The target was the energy transducer TonB from Desulfomicrobium.

Target sequence: MPEYPREARRLGKDGTVVLKLSLDAAGKVEAVEVLESAGYGMDESASIAAKFSRFSPARAGGRPVPCQVILPVRFSLR

Starting nanobody, numbered sequentially along the chain: QVQLQESGGGLVQAGGSLRLSCAASGSISGFEKGGWYRQAPGKQREFVAISVQGDTIYAGSVKGRFTISRDNAKNTVYLQMNSLEPEDTAVYYCNVYYRGRRYWGQGTQVTVSA

Predicted structure:
Amino acid sequence: MPEYPREARRLGKDGTVVLKLSLDAAGKVEAVEVLESAGYGMDESASIAAKFSRFSPARAGGRPVPCQVILPVRFSLR
Amino acid sequence: QVQLQESGGGLVQAGGSLRLSCAASGSISGFEKGGWYRQAPGKQREFVAISVQGDTIYAGSVKGRFTISRDNAKNTVYLQMNSLEPEDTAVYYCNVYYRGRRYWGQGTQVTVSA
Repeated sequence: MPEYPREARRLGKDGTVVLKLSLDAAGKVEAVEVLESAGYGMDESASIAAKFSRFSPARAGGRPVPCQVILPVRFSLR
Repeated sequence: QVQLQESGGGLVQAGGSLRLSCAASGSISGFEKGGWYRQAPGKQREFVAISVQGDTIYAGSVKGRFTISRDNAKNTVYLQMNSLEPEDTAVYYCNVYYRGRRYWGQGTQVTVSA
């Protein structure tokens, strides 16, 4: 779960970071790319949280396979 | 007080390379994370790369062309920029995280001509 950045909280900034994740067959995140930046520390917070998360693996014919996932990460103070 | 000084910017033709450096000084004995943002004219500042605990994370637009690294003994963050394109033209800002706070440099201009 990404931590709300101190700078963004102080300035009252909301935003969405769009990430592309490369997952292995076990659902481990092998790579994170920032496709859409939100600034104010949100890019870092979203990326770090995603990098160290585990996801359900994608499956092809019932077998887990590597995949790429587009993950929007929203930061909102509401 | 932490101060950041970027260097290594300049004018380069498309396809060229530049290496940016960011030296952290002042009341600092190491930093948690170090990274780069950039801002092109008329655009918002956008994420480029960050180095954290031996991992690196890049913006999709620079992955494979840019490499972030750091020298912890010198409190310095580097950005090696290869295969530069005109769209990489921007002011590049270094940032570091130290004791829960993020510090910014003043920026270094990178201009990539066609």

Every structure and binding outcome below is a prediction from a modeled interface, not a measurement.

The first variant carried N95K in the binder's CDR3 and was predicted to destabilize the complex severely. N95 had only grazed target E44, and with lysine there the binder could not be placed reliably. A positive charge near a glutamate can look attractive, but the longer side chain may have lacked room.

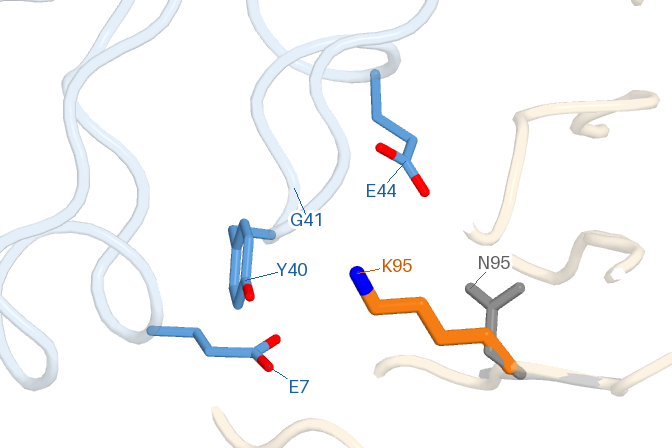
N95K is laid onto the earlier pose, with the old side chain gray, the new one orange, and target E7, Y40, G41 and E44 blue. The close-ups each come from a single predicted structure, whose polar contacts are dashed; the discussion ignores those that don't recur across predictions.

The CDR2 replacement Y58W was predicted to destabilize the complex. Tyrosine and tryptophan both made a backbone-to-backbone hydrogen bond with target V34, so the contacts did not explain the loss. Y58 was retained.

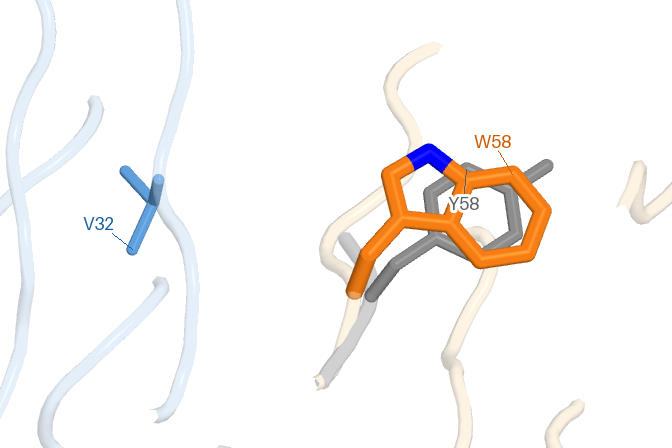
Y58W is shown beside target V32.

Next door in CDR2, I57Y brought a large predicted destabilization. I57 had rested against target V32, in a strand, and S47, in a helix, whereas the variant had no dependable binding mode. The space between those elements probably suited a compact aliphatic group better than a large aromatic ring.

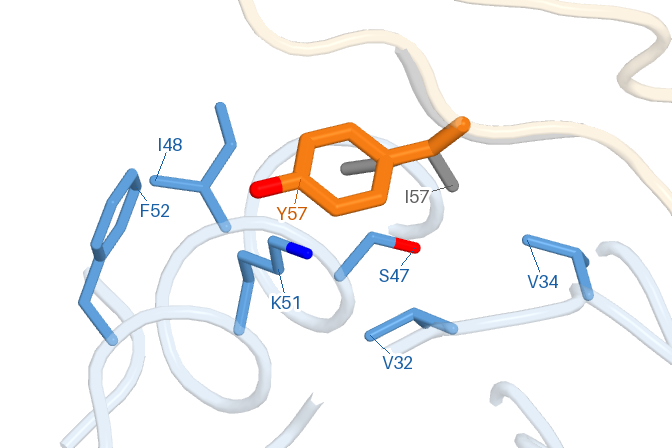
I57Y is laid onto the earlier pose among target V32, V34, S47, I48, K51 and F52.

Y97K, in CDR3, was predicted to destabilize the complex greatly. Y97 had both lain against target E44 and hydrogen-bonded to it, and the lysine variant gave no trustworthy pose. The chance of a charge pair apparently could not make up for the ring and its hydroxyl.

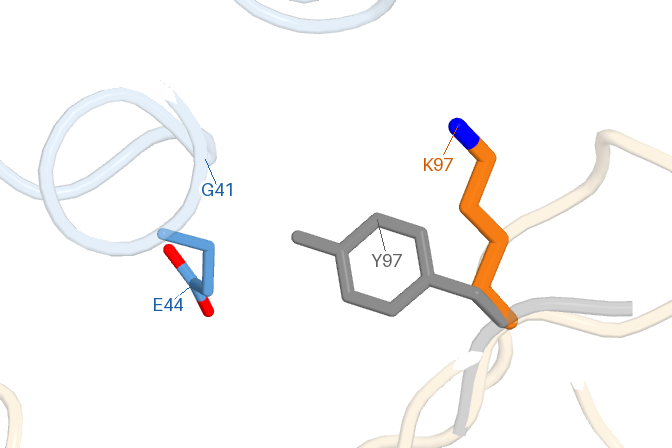
Y97K is superimposed on the earlier pose near target G41 and E44.

Also in CDR3, R101N was predicted to stabilize the complex, and this variant displaced the start as the running best. R101 had only brushed target R6, while N101 formed a hydrogen bond with it. The gain may have come from that bond, from removing a positive charge beside the target's arginine, or from both.

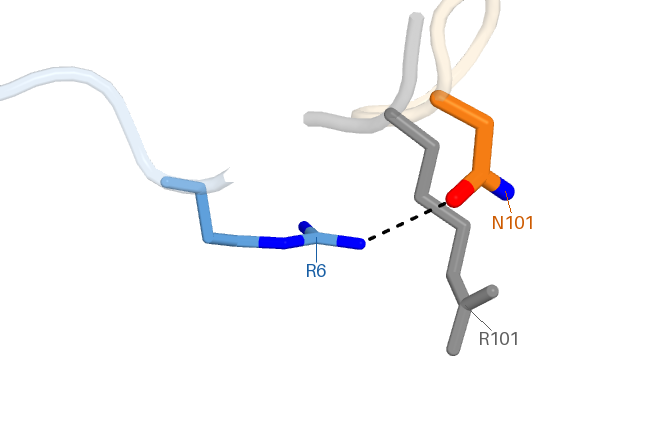
R101N is shown with target R6.

On this new background, the CDR2 replacement I57Q was predicted to destabilize the complex sharply. Isoleucine's packing against target V32 and S47 gave way to an uncertain placement of the binder. Together with I57Y, this suggested that the site needed both the shape and the nonpolar character of isoleucine.

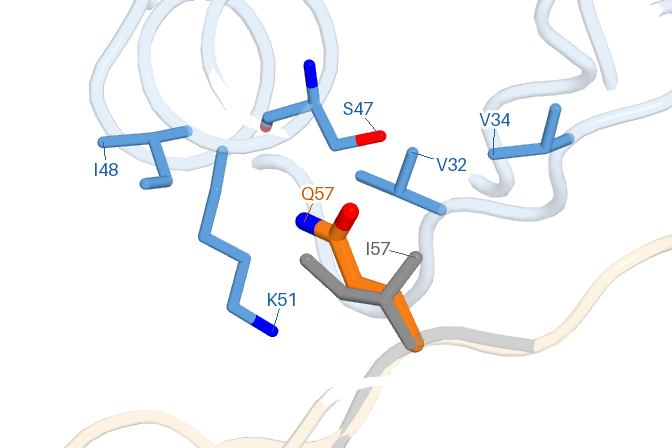
I57Q is laid onto the earlier pose among target V32, V34, S47, I48 and K51.

For R102K in CDR3, the prediction was a much less stable complex. R102 had formed salt bridges with target E7 and E44, and no reliable pose emerged with lysine. Because the charge was preserved, the likely loss was arginine's broad guanidinium group, which can span neighboring carboxylates more readily than an amine.

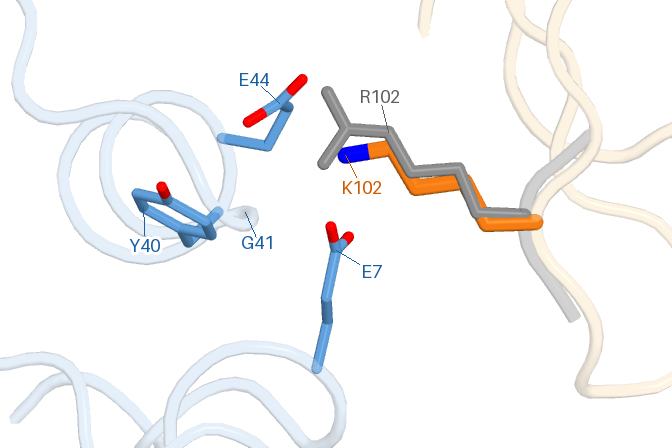
R102K is overlaid on the earlier pose with target E7, Y40, G41 and E44.

The CDR1 replacement E32D was predicted to stabilize the complex and joined R101N in the running best. Neither glutamate nor aspartate made a lasting contact with the target, so the contacts offered no explanation. An indirect effect on the loop's shape was possible.

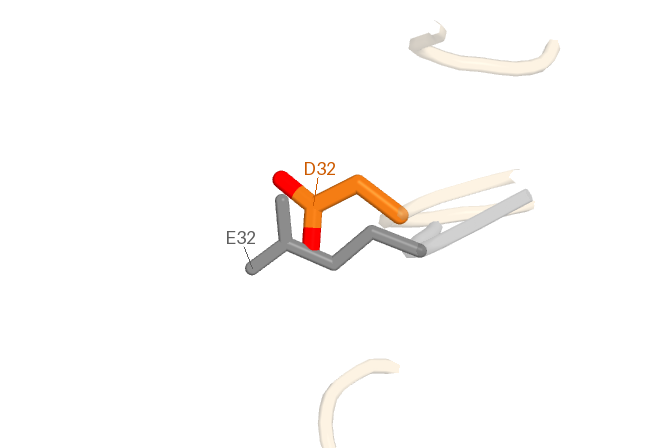
E32D is shown with no target residue close enough to draw.

R99N, in CDR3, left the predicted stability essentially unchanged and was not carried forward. Neither side chain engaged the target consistently. The same exchange had helped at binder position 101, perhaps because that position lay next to target R6.

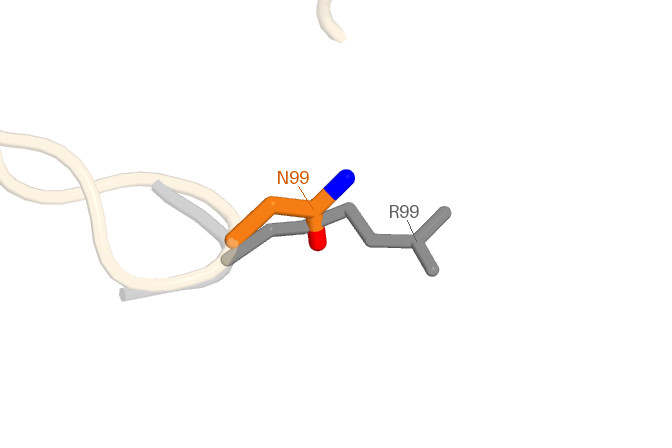
R99N is shown with no target residue in drawing range.

A variant combining D55W in CDR2 with R102S in CDR3 was predicted to destabilize the complex severely. D55 had leaned on target K51, and R102 had bridged target E7 and E44; afterward the binder's position was uncertain. Serine could not supply those salt bridges, which was a plausible cause, although neither replacement was tested alone.

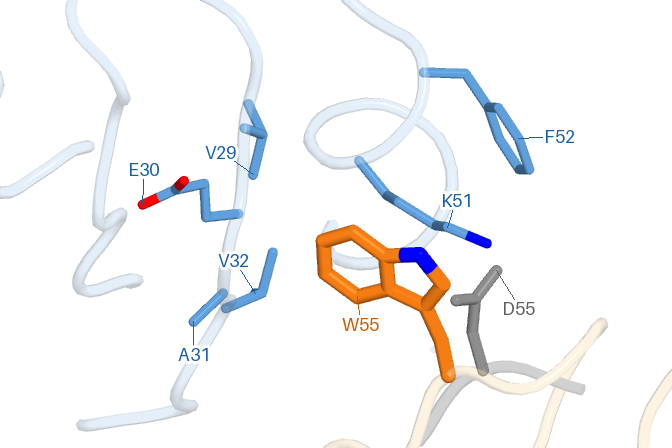
D55W is shown with target V29, E30, A31, V32, K51 and F52.

Pairing D55S with Y58W, both in CDR2, gave a large predicted destabilization. The old residues had contacted target K51 and the backbone of target V34, respectively, but the variant yielded no convincing pose. Y58W alone had cost less on an earlier background, so serine may have added to the damage, though its share remained uncertain.

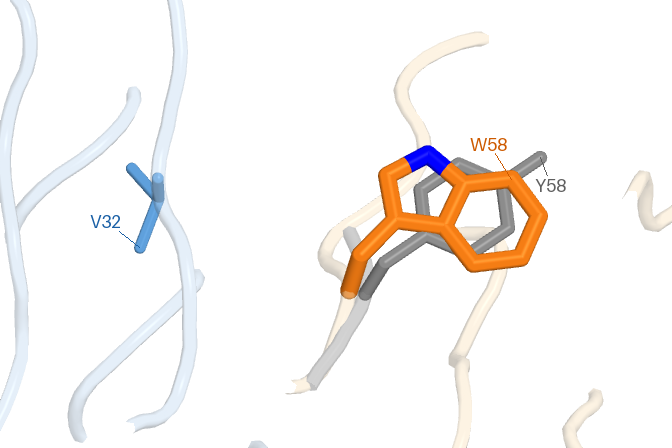
Y58W is laid onto the earlier pose beside target V32.

The CDR3 replacement R102G was predicted to destabilize the complex greatly. Glycine removed the entire side chain that had paired with target E7 and E44, and the binder lost its well-defined placement. Added loop flexibility may have compounded the loss of the salt bridges.

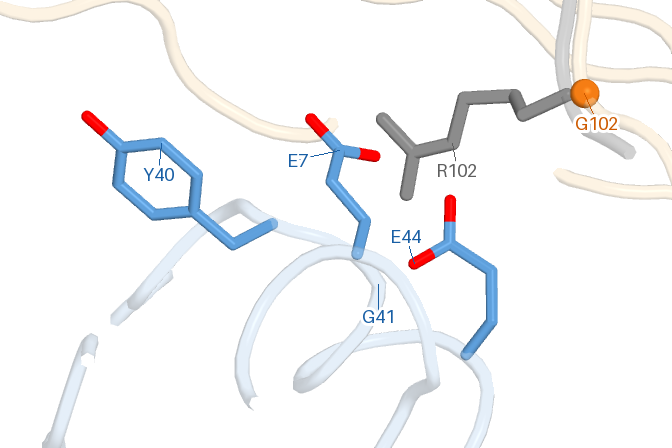
R102G is overlaid on the earlier pose with target E7, Y40, G41 and E44.

With K33M in CDR1, the complex was predicted to be far less stable. K33 had packed against target I48, and although methionine might seem a natural partner for isoleucine, the variant could not be positioned with confidence. The lysine's charge may have mattered near target E44, even though no salt bridge between them was seen.

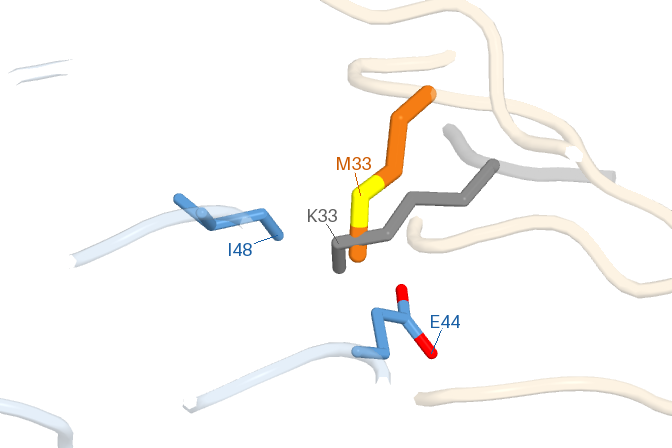
K33M is shown with target E44 and I48.

R102H, in CDR3, was predicted to destabilize the complex strongly. The salt bridges to target E7 and E44 gave way to an unreliable pose. Histidine is shorter than arginine and mostly uncharged at neutral pH, so the result fitted the inference that this position needed reach, charge and guanidinium geometry together.

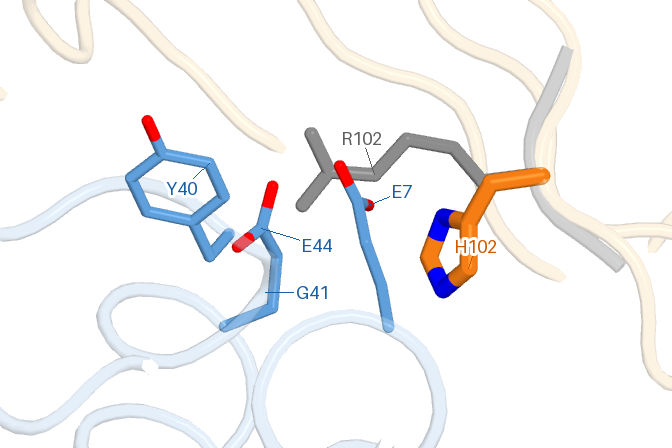
R102H is superimposed on the earlier pose with target E7, Y40, G41 and E44.

Together, D55L in CDR2 and N101D in CDR3 were predicted to stabilize the complex, and both entered the running best. Where D55 had packed against target K51 alone, L55 also reached F52, and binder I57 gained a contact with target I48. Leucine thus appeared to extend the nonpolar contact along the target's helix. N101 had by this stage only skimmed target R6, and D101 did the same, although its negative charge may have suited that neighbor. Because the replacements came together, neither could be given the credit.

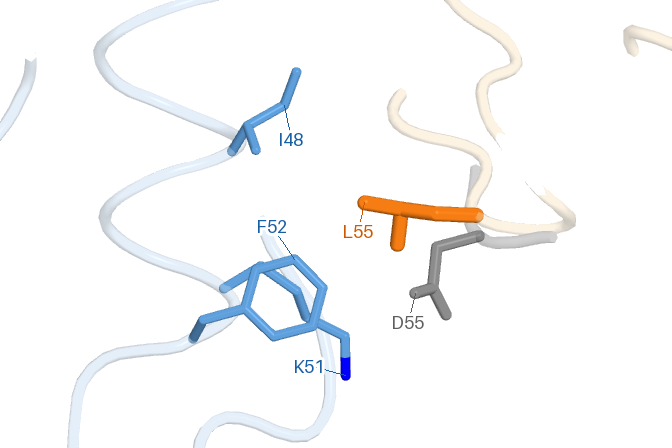
D55L is shown with target I48, K51 and F52.

The CDR3 replacement Y97L was predicted to destabilize the complex severely. In the running best, Y97 still lay against target E44, though without its earlier hydrogen bond; with leucine, no dependable pose remained. Since both lysine and leucine had fared poorly, the flat aromatic ring was probably the important feature.

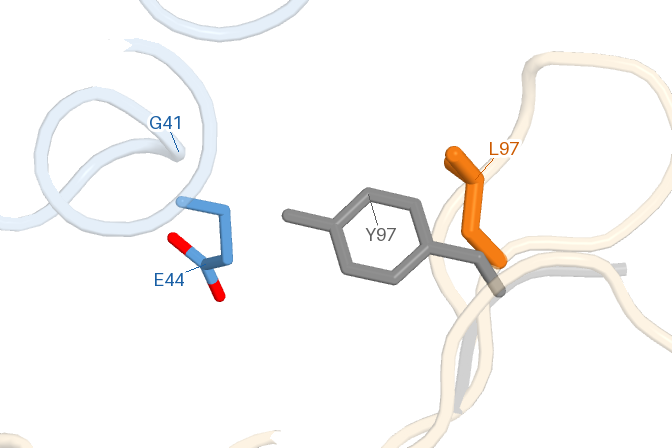
Y97L is shown with target G41 and E44.

The best design overall differed from the start by E32D, D55L and R101D, and was predicted to form a far more stable complex, with a confidently modeled interface.

Its sequence was: QVQLQESGGGLVQAGGSLRLSCAASGSISGFDKGGWYRQAPGKQREFVAISVQGLTIYAGSVKGRFTISRDNAKNTVYLQMNSLEPEDTAVYYCNVYYRGDRYWGQGTQVTVSA

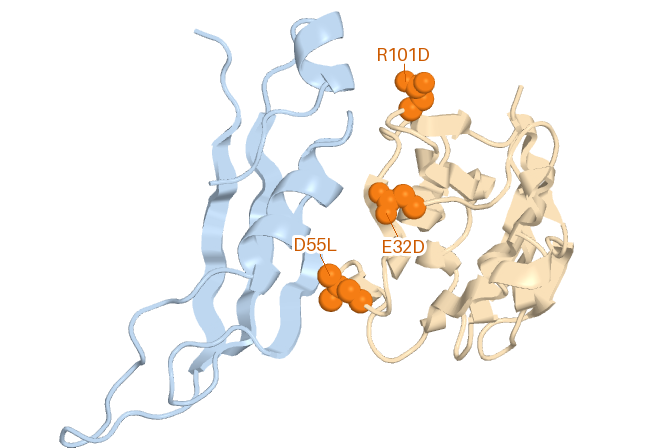
The whole final complex is shown with the target pale blue, the binder pale orange, and the side chains that differ from the start as orange spheres.

The predictions favored a binder that surrounded target E44 with complementary side chains: arginine at 102, bridging it and target E7; tyrosine at 97 and isoleucine at 50, packing against it; and framework Y37, hydrogen-bonding to it and target D43. Along target S47, I48, K51 and F52, they favored aliphatic packing from binder V52, L55 and I57, with lysine kept at 33. At the target's strand, binder Y58 and G60 made backbone hydrogen bonds to V34, binder F47 rested against the same valine, and binder K63 paired with target E33. The backbone of binder G100 held target R6. Of these binder positions, 37, 47, 50, 52, 60, 63 and 100 were never varied, so their roles rested on modeled contacts alone.

At the margins, the predictions preferred asparagine or aspartate at binder 101, near target R6, and aspartate at binder 32, although D101 and L55 were supported only as a pair. They argued against a bulky or polar residue at binder 57, tryptophan at 58, loss of the ring at 97, methionine at 33, and every substitute tried for R102, even lysine.